# Designing a minibinder for an arginine-rich site on Cse2/CasB

This site asks a binder to cover exposed hydrophobic side chains while accommodating the arginines around them, whose charges need water or a polar partner. The target is the type I-E CRISPR-associated protein Cse2/CasB from Pseudomonadota, and the sequence may represent one domain of it.

Target sequence: MLDATEPLAATTTPLHTPRSPYPALAAYIENASLGERAALARMSPDQPLRSHAMAALSRALLSAHVEIEHLTLSAWQRWALIAHGMALAGHDGKGRLGEQLARAEVAESRVNKLLTARADAFTQLLPRVLRLLVSKGVRPNWLELGPLVLQENSSNSAAITRAEHIRLGIAGAYFAQQSRDKK

The starting minibinder has 66 residues and meets the site with two helices.

Starting sequence: SSDELEEEIIKDAIEYMALKFKILLSNPGSKEFEEKLKKDLEDFSEFMEKNGKEEVMKRFLKKFLS

The two are predicted to dock like this:
């Protein structure tokens, strides 16, 4: 959950500080210079990481105590997507993501597509869903969304299970909130 | 090069701010979004002063209005 890389000689998470990186990452990005926030917000899964954006991403990840020396290219792309989403939409760790989607009036069909999309489909769809949240002034919970981004297309059996649990939690909260919002 | 990097930074900032304003115009009633935009506007004003206020403003308006 805290580590996007394949486990080998390199668990990148300090053994004695098992804190989630997402609140610290979001706080760094929110307080970063306009240039850094803009560079992160302009990152795209369709484009290679530019040196300026890579520098901003590296500083942000280091500030959140994410070990970056052994990240694979895939892990860099996944963290880039997380940082991009935080720069675009912010972070609200106190709400459930499914409730946030419902309050932003994201259509059920879009939520279903987001939860069933994998790999490129997921990475293309997520920024579009985040823009819907931004347009309604709703911030997503990256404590749920961050691990999903890192694990949604993993071949590791534990990661597959964690991603499934996250998806079920998002769906459950979304439909429960829709039920509460109905008259 | 340094000039190329500076240009990319300016371009990123202009596009970021243009996106934020377009979102505001699409959903003007969101107080939380307006508060975040106010902070972004303050940062952009400082950015423009450091990078050539008239030129950055002209490029922003061109991007925003296109």
């Amino acid at each position: 959950m805290l580590d996007a890389t394949e486990p080998l000689a390199a668990t990148t998470t300090p053994l004695h500080t098992p804190r989630s990186p997402y609140p610290a990452l979001a706080a760094y990005i929110e307080n970063a210079s306009l240039g850094e926030r803009a560079a992160l917000a302009r990152m795209s899964p369709d484009q290679p990481l530019r040196s300026h954006a890579m520098a901003a991403l590296s500083r942000a990840l280091l500030s959140a105590h994410v070990e970056i020396e052994h990240l694979t290219l895939s892990a860099w792309q996944r963290w880039a997507l997380i940082a991009h989403g935080m720069a675009l939409a912010g972070h609200d760790g106190k709400g459930r993501l499914g409730e946030q989607l419902a309050r932003a009036e994201v259509a059920e069909s879009r939520v279903n597509k987001l939860l069933t999309a994998r790999a490129d489909a997921f990475t293309q769809l997520l920024p579009r869903v985040l823009r819907l949240l931004v347009s309604k002034g709703v911030r997503p919970n990256w404590l749920e969304l961050g691990p999903l981004v890192l694990q949604e297309n993993s071949s590791n059996s534990a990661a597959i299970t964690r991603a499934e649990h996250i998806r079920l939690g998002i769906a459950g909260a979304y439909f429960a909130q829709q039920s509460r919002d109905k008259k | 090069s340094s000039d190329e990097l500076e240009e990319e930074i300016i371009k990123d900032a202009i596009e970021y701010m243009a996106l934020k304003f377009k979102i505001l115009l699409s959903n003007p009633g969101s107080k939380e979004f307006e508060e975040k935009l106010k902070k972004d506007l303050e940062d952009f004003s400082e950015f423009m002063e450091k990078n050539g206020k008239e030129e950055v403003m002209k490029r922003f308006l061109k991007k925003f209005l296109s």

All structures and binding effects here are computed, and only experiments could confirm them.

## 1. D to S at position 12

Swapping D to S at position 12 is likely detrimental to binding, relative to the starting design. On binder helix 1, the aspartate rests against target A38 and R42 and forms salt bridges with R42 and R50. The serine design cannot be placed reliably, plausibly because a neutral side chain gives up both bridges.

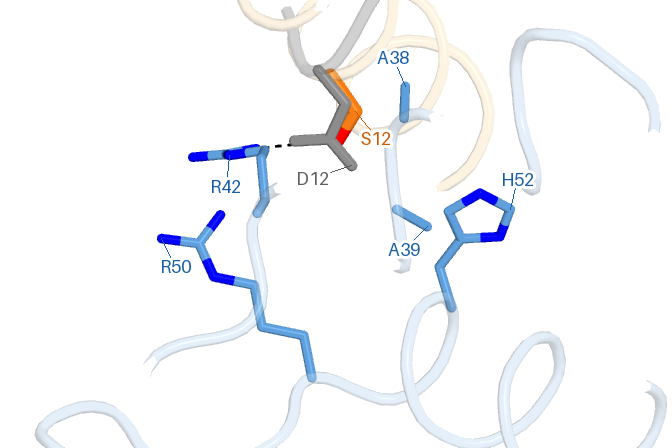
D to S at position 12 near target R42 and R50, with the old side chain gray, the new one orange and target residues blue. These views use one predicted model apiece and draw its polar contacts as dashes; a bond that most other predictions lack is treated as absent in the text.

## 2. A to P at position 13

After A to P at position 13, the binder is predicted to show a large loss in affinity. The alanine lies against target L34, while the proline design has no dependable pose. Proline lacks a backbone amide hydrogen and probably distorts helix 1. The starting design remains the current lead.

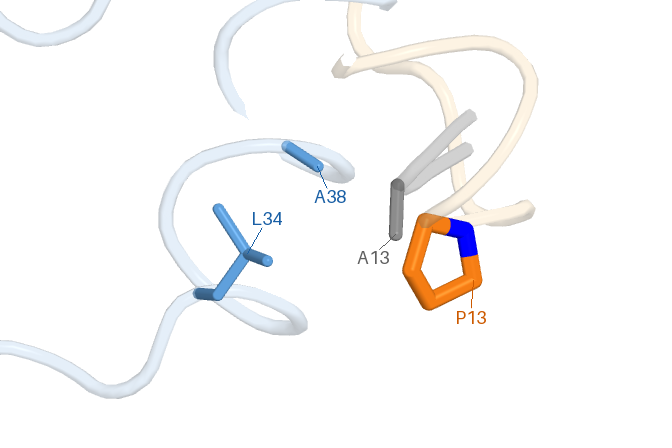
A to P at position 13, overlaid on the earlier pose beside target L34 and A38.

## 3. D to L at position 40

The model suggests that D to L at position 40 leaves affinity about where it was. Helix 2 loses a salt bridge to target R37, and the leucine finds no lasting partner. Binder A13 leaves target L34, while binder F47 gains contact with target G35, perhaps in compensation. The swap is not kept.

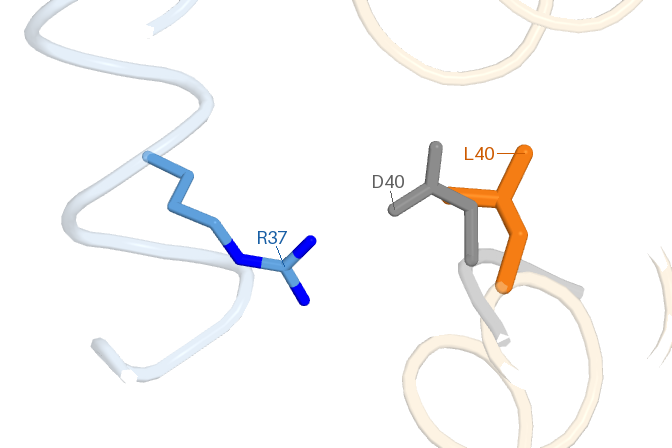
D to L at position 40, beside target R37.

## 4. F to L at position 33

F to L at position 33 is likely beneficial for binding, and this design becomes the current lead. The phenylalanine on helix 2 has no steady target contact, whereas leucine grazes target V134, S135 and G137. Binder F47 reaches target G35, although binder A13 leaves target L34 and binder E15 loses its bridge to target R42. The smaller side chain may let the helices seat better.

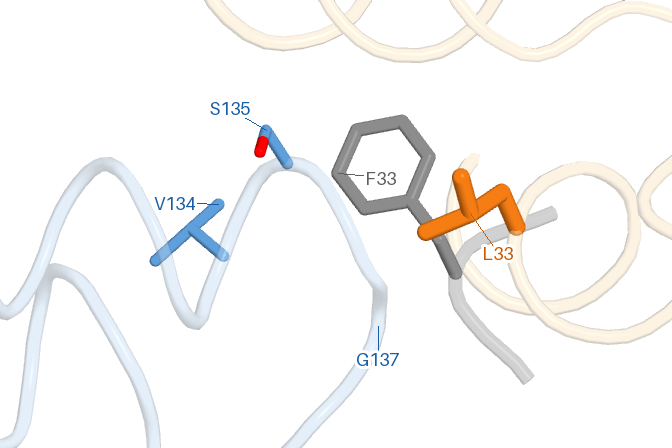
F to L at position 33, near target V134, S135 and G137.

## 5. E to L at position 8

After E to L at position 8, the binder is expected to lose affinity relative to the current lead. Leucine presses against target R50 and H52, which the glutamate only brushes. Binder A13 and E15 regain their earlier contacts, but binder Y16, D43 and F47 lose interactions with target R37, L34 and G35, respectively. Those losses, and the removal of an acid near arginine, may outweigh the added packing.

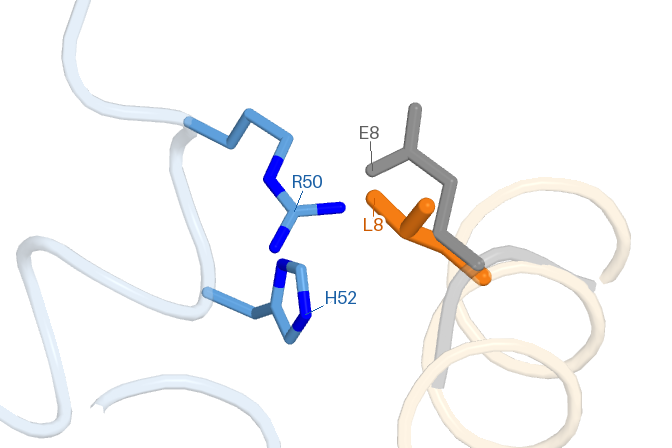
E to L at position 8, beside target R50 and H52.

## 6. L to E at position 19

The model suggests that L to E at position 19 leaves affinity higher than before, so E19 joins L33 in the current lead. This helix 1 position trades a glancing contact with target L88 for one with target R131. Around target R42, binder E15 regains a salt bridge, binder D12 loses one, and the like charge of binder K11 is no longer close. Binder Y16 loses its hydrogen bond to target R37. Better overall charge matching is a plausible cause.

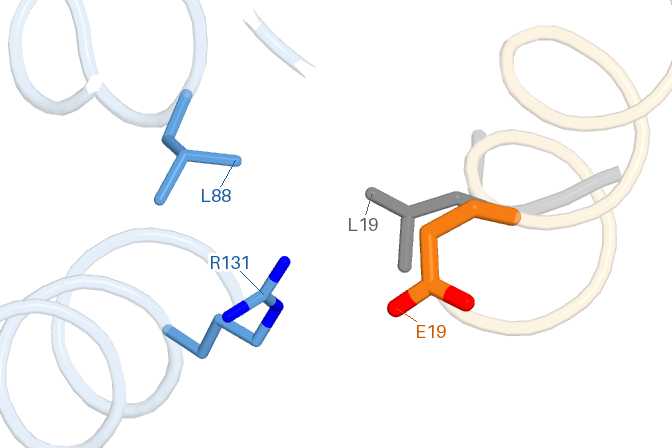
L to E at position 19, near target L88 and R131.

## 7. E to A at position 32

E to A at position 32 is likely neutral for binding. The glutamate on helix 2 lies against target G137; alanine gives up that contact, while binder E8 settles against target H52. The G137 contact appears dispensable, and the current lead keeps E32.

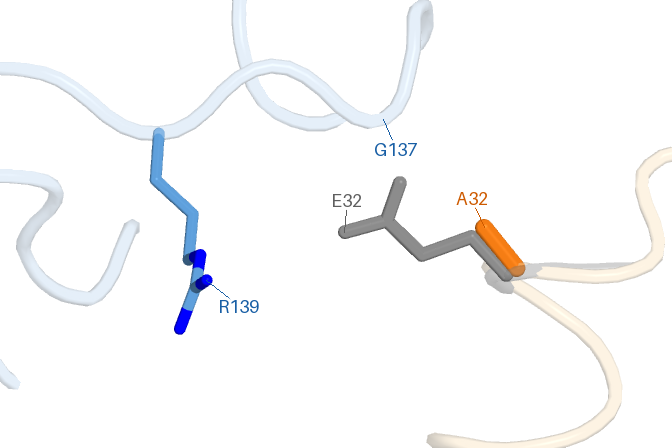
E to A at position 32, near target G137 and R139.

## 8. L to F at position 33

After L to F at position 33, predicted affinity falls far below that of the current lead. The restored phenylalanine only skims target V134. Binder E8 and A13 gain packing, but binder Y16, D43 and F47 lose theirs on target R37, L34 and G35. This reversal supports the inference from design 4 that bulk here affects how the rest of the binder sits.

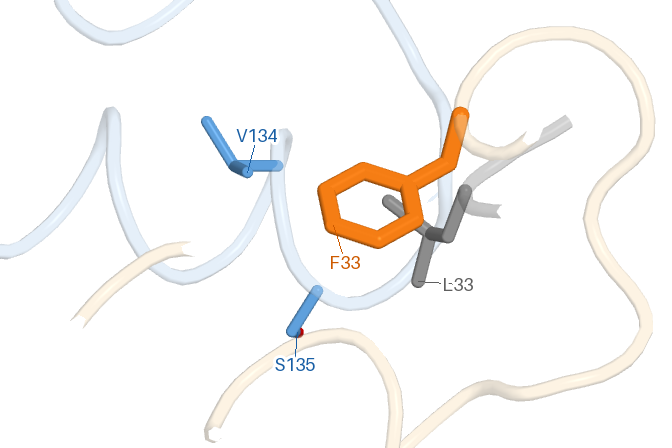
L to F at position 33, beside target V134 and S135.

## 9. K to W at position 20

The model suggests that K to W at position 20 leaves affinity much lower than before. The lysine on helix 1 just reaches target L88, whereas tryptophan packs against target V134. Binder A13 regains target L34, but binder Y16, D43 and F47 lose the same contacts as in design 8. The large ring seems to win a local contact at the expense of the wider fit.

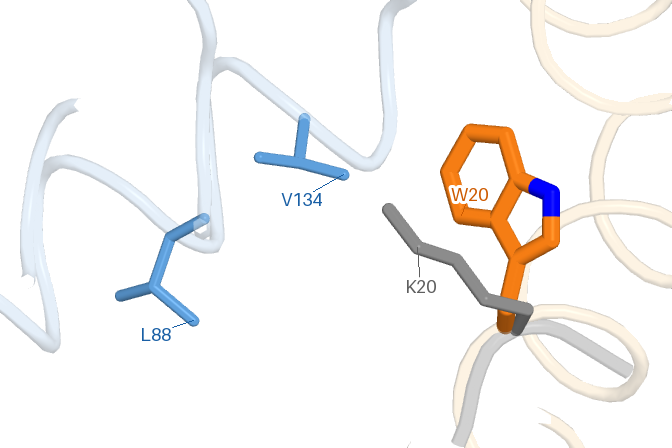
K to W at position 20, near target L88 and V134.

## 10. A to R at position 13

A to R at position 13 is likely very detrimental to binding. In the current lead, alanine lightly touches target L34 and A38; with arginine, no reliable complex emerges. There is probably too little room for a long side chain, and its charge would lie near target R37.

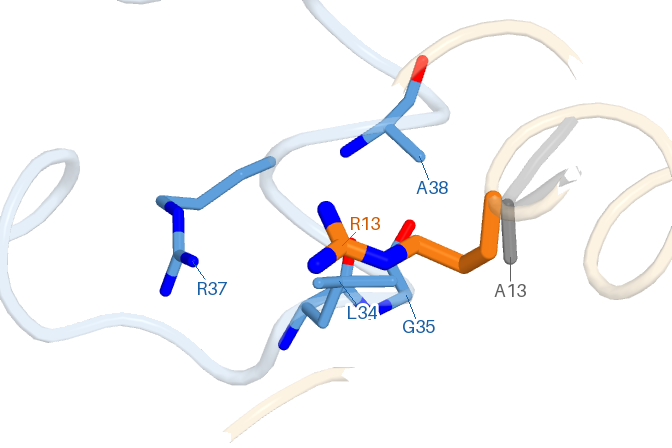
A to R at position 13, overlaid on the earlier pose beside target L34, G35, R37 and A38.

## 11. F to Q at position 44

After F to Q at position 44, the binder is expected to show a large loss in affinity. The phenylalanine on helix 2 covers target L34, and the glutamine design has no trustworthy placement. A polar amide is presumably a poor substitute for the ring against an exposed leucine.

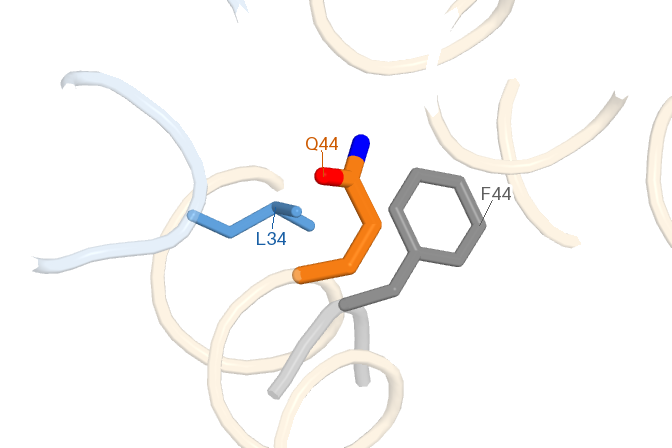
F to Q at position 44, beside target L34.

## 12. E to D at position 19

The model suggests that E to D at position 19 leaves affinity far lower than before. The shorter acid forms a salt bridge with target R42 in place of the faint contact with R131, and binder A13 and K36 gain packing on target L34 and R139. Yet binder Y16, D43 and F47 lose the same contacts as in designs 8 and 9. The new bridge may draw the binder into a poorer position.

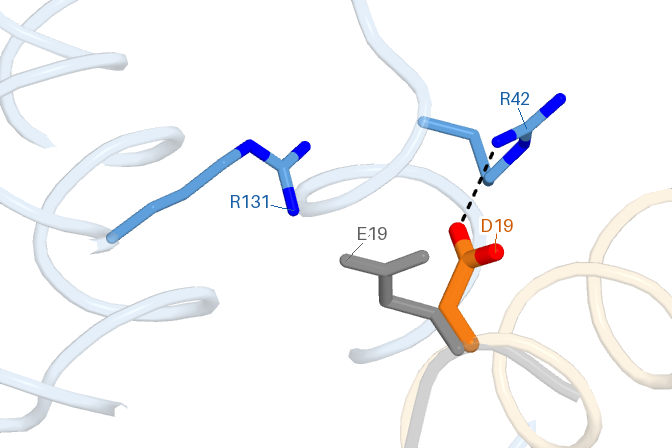
E to D at position 19, near target R42 and R131.

## 13. D to S at position 40

D to S at position 40 is likely detrimental, relative to the current lead. Serine gives up the bridge to target R37 and only grazes target L34, while binder N27 loses a hydrogen bond to the backbone of target S135. Leucine sheds the same bridge at no evident cost in design 3, so the bridge alone is an incomplete explanation. Serine's weaker helix preference, or the intervening swaps, could matter.

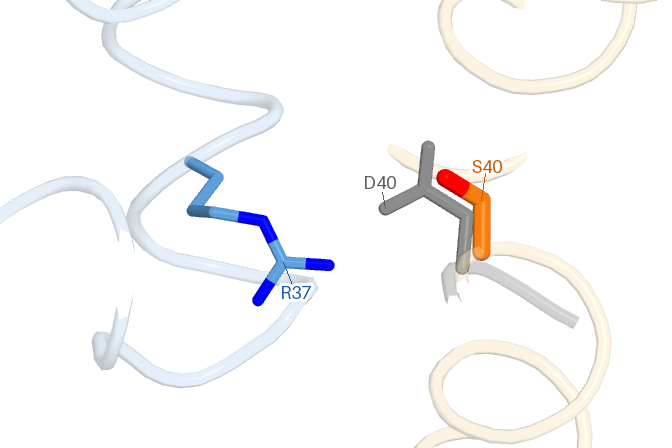
D to S at position 40, beside target R37.

## 14. D to N at position 12

After D to N at position 12, the binder is predicted to lose affinity. Asparagine still rests on target A38 and R42 but lacks the aspartate's salt bridge to R50 and hydrogen bond to H52. Binder E8 picks up a bridge to target R50, apparently without making up the difference. Together with design 1, this points to a need for the carboxylate.

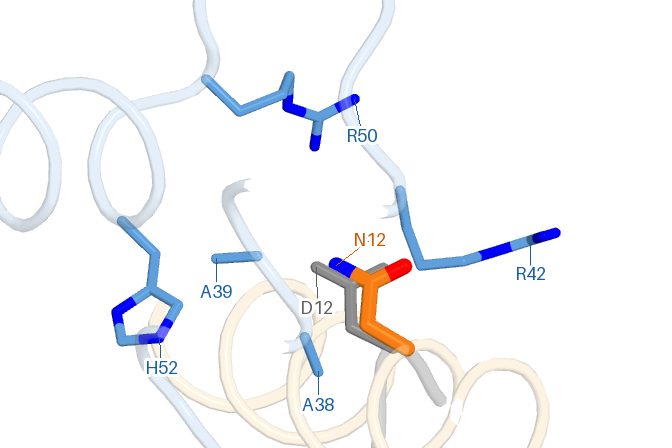
D to N at position 12, among target A38, R42, R50 and H52.

## 15. F to H at position 44

The model suggests that F to H at position 44 leaves affinity much lower. Where phenylalanine packs against target L34, histidine yields no convincing bound structure. It keeps a flat ring but, like glutamine, is smaller and more polar, which suggests that this position depends on hydrophobic bulk.

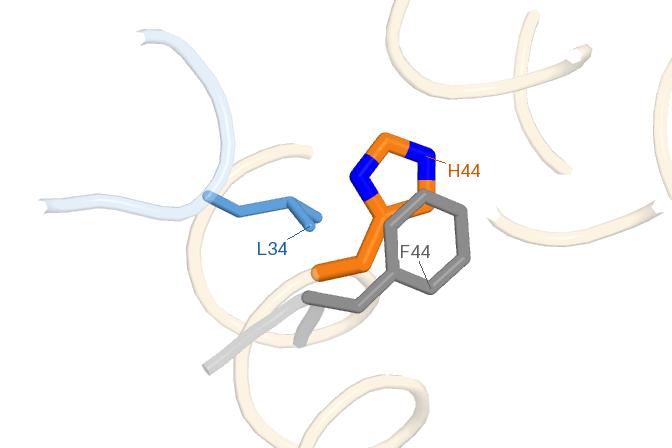
F to H at position 44, beside target L34.

## 16. E to Q at position 19

E to Q at position 19 is likely detrimental to binding. Glutamine loses the light contact with target R131, and binder E15 loses its bridge to target R42. Since glutamine keeps the length and aspartate keeps the charge, glutamate's advantage appears to require both. E19 stays in the current lead.

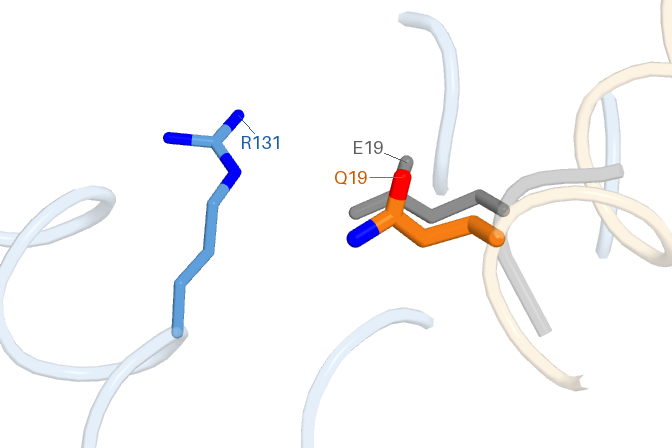
E to Q at position 19, near target R131.

## 17. I to Y at position 9

After I to Y at position 9, the binder is predicted to gain affinity over the current lead, and the swap is kept. Isoleucine on helix 1 contacts only target H52. Tyrosine spreads across target G35, E36, A39 and H52 and hydrogen-bonds to R59 and the H52 backbone. Binder L5, E8 and D12 also gain packing nearby. The ring and hydroxyl together probably outweigh the loss of binder E15's bridge and of packing by binder Y16 and I23 on target R37 and V134.

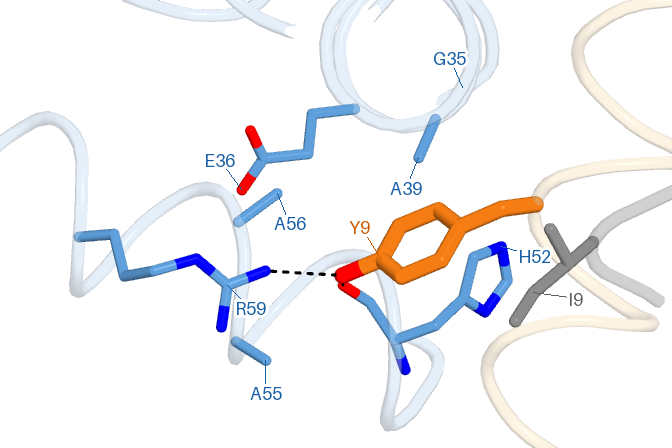
I to Y at position 9, among target G35, E36, A39, H52 and R59.

## What this target wants from a binder

Design 17 is the best overall, carrying F to L at position 33, L to E at position 19 and I to Y at position 9. Its interface is modelled with confidence, and its predicted binding is far better than that of the starting design.

Final sequence: SSDELEEEYIKDAIEYMAEKFKILLSNPGSKELEEKLKKDLEDFSEFMEKNGKEEVMKRFLKKFLS

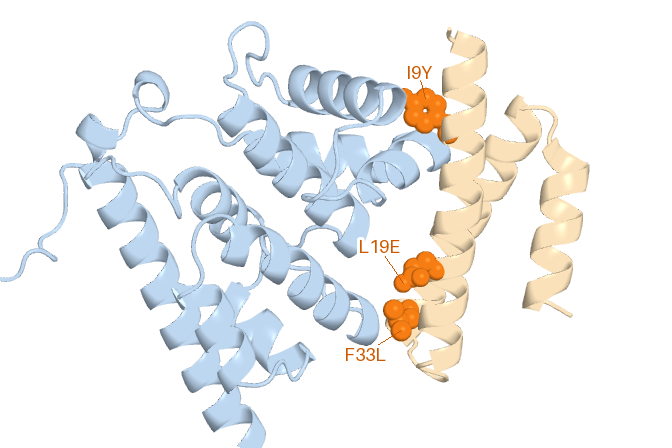
The final complex, with the target pale blue, the binder pale orange and the changed side chains Y9, E19 and L33 as orange spheres.

The predictions favor a hydrophobic cover over target L34, supplied by binder Y16, M17, F44 and F47, with a small, helix-friendly alanine at position 13. Around it, they favor acids facing the arginines: binder D12 pairs with target R42 and R50, and binder D40 and D43 with target R37, although position 40 tolerates leucine in the starting design. Position 9 suits tyrosine, which both packs and hydrogen-bonds near target H52. At the margins, glutamate at 19 and leucine at 33 are preferred despite their light contacts.

The predictions disfavor proline or arginine at 13, polar replacements at 44, neutral ones at 12, leucine at 8, serine at 40, a shorter or uncharged side chain at 19, and large aromatics at 20 or 33. They also favor judging any new contact by the whole interface, since several designs that add one lose packing around target L34 and G35 and fare worse.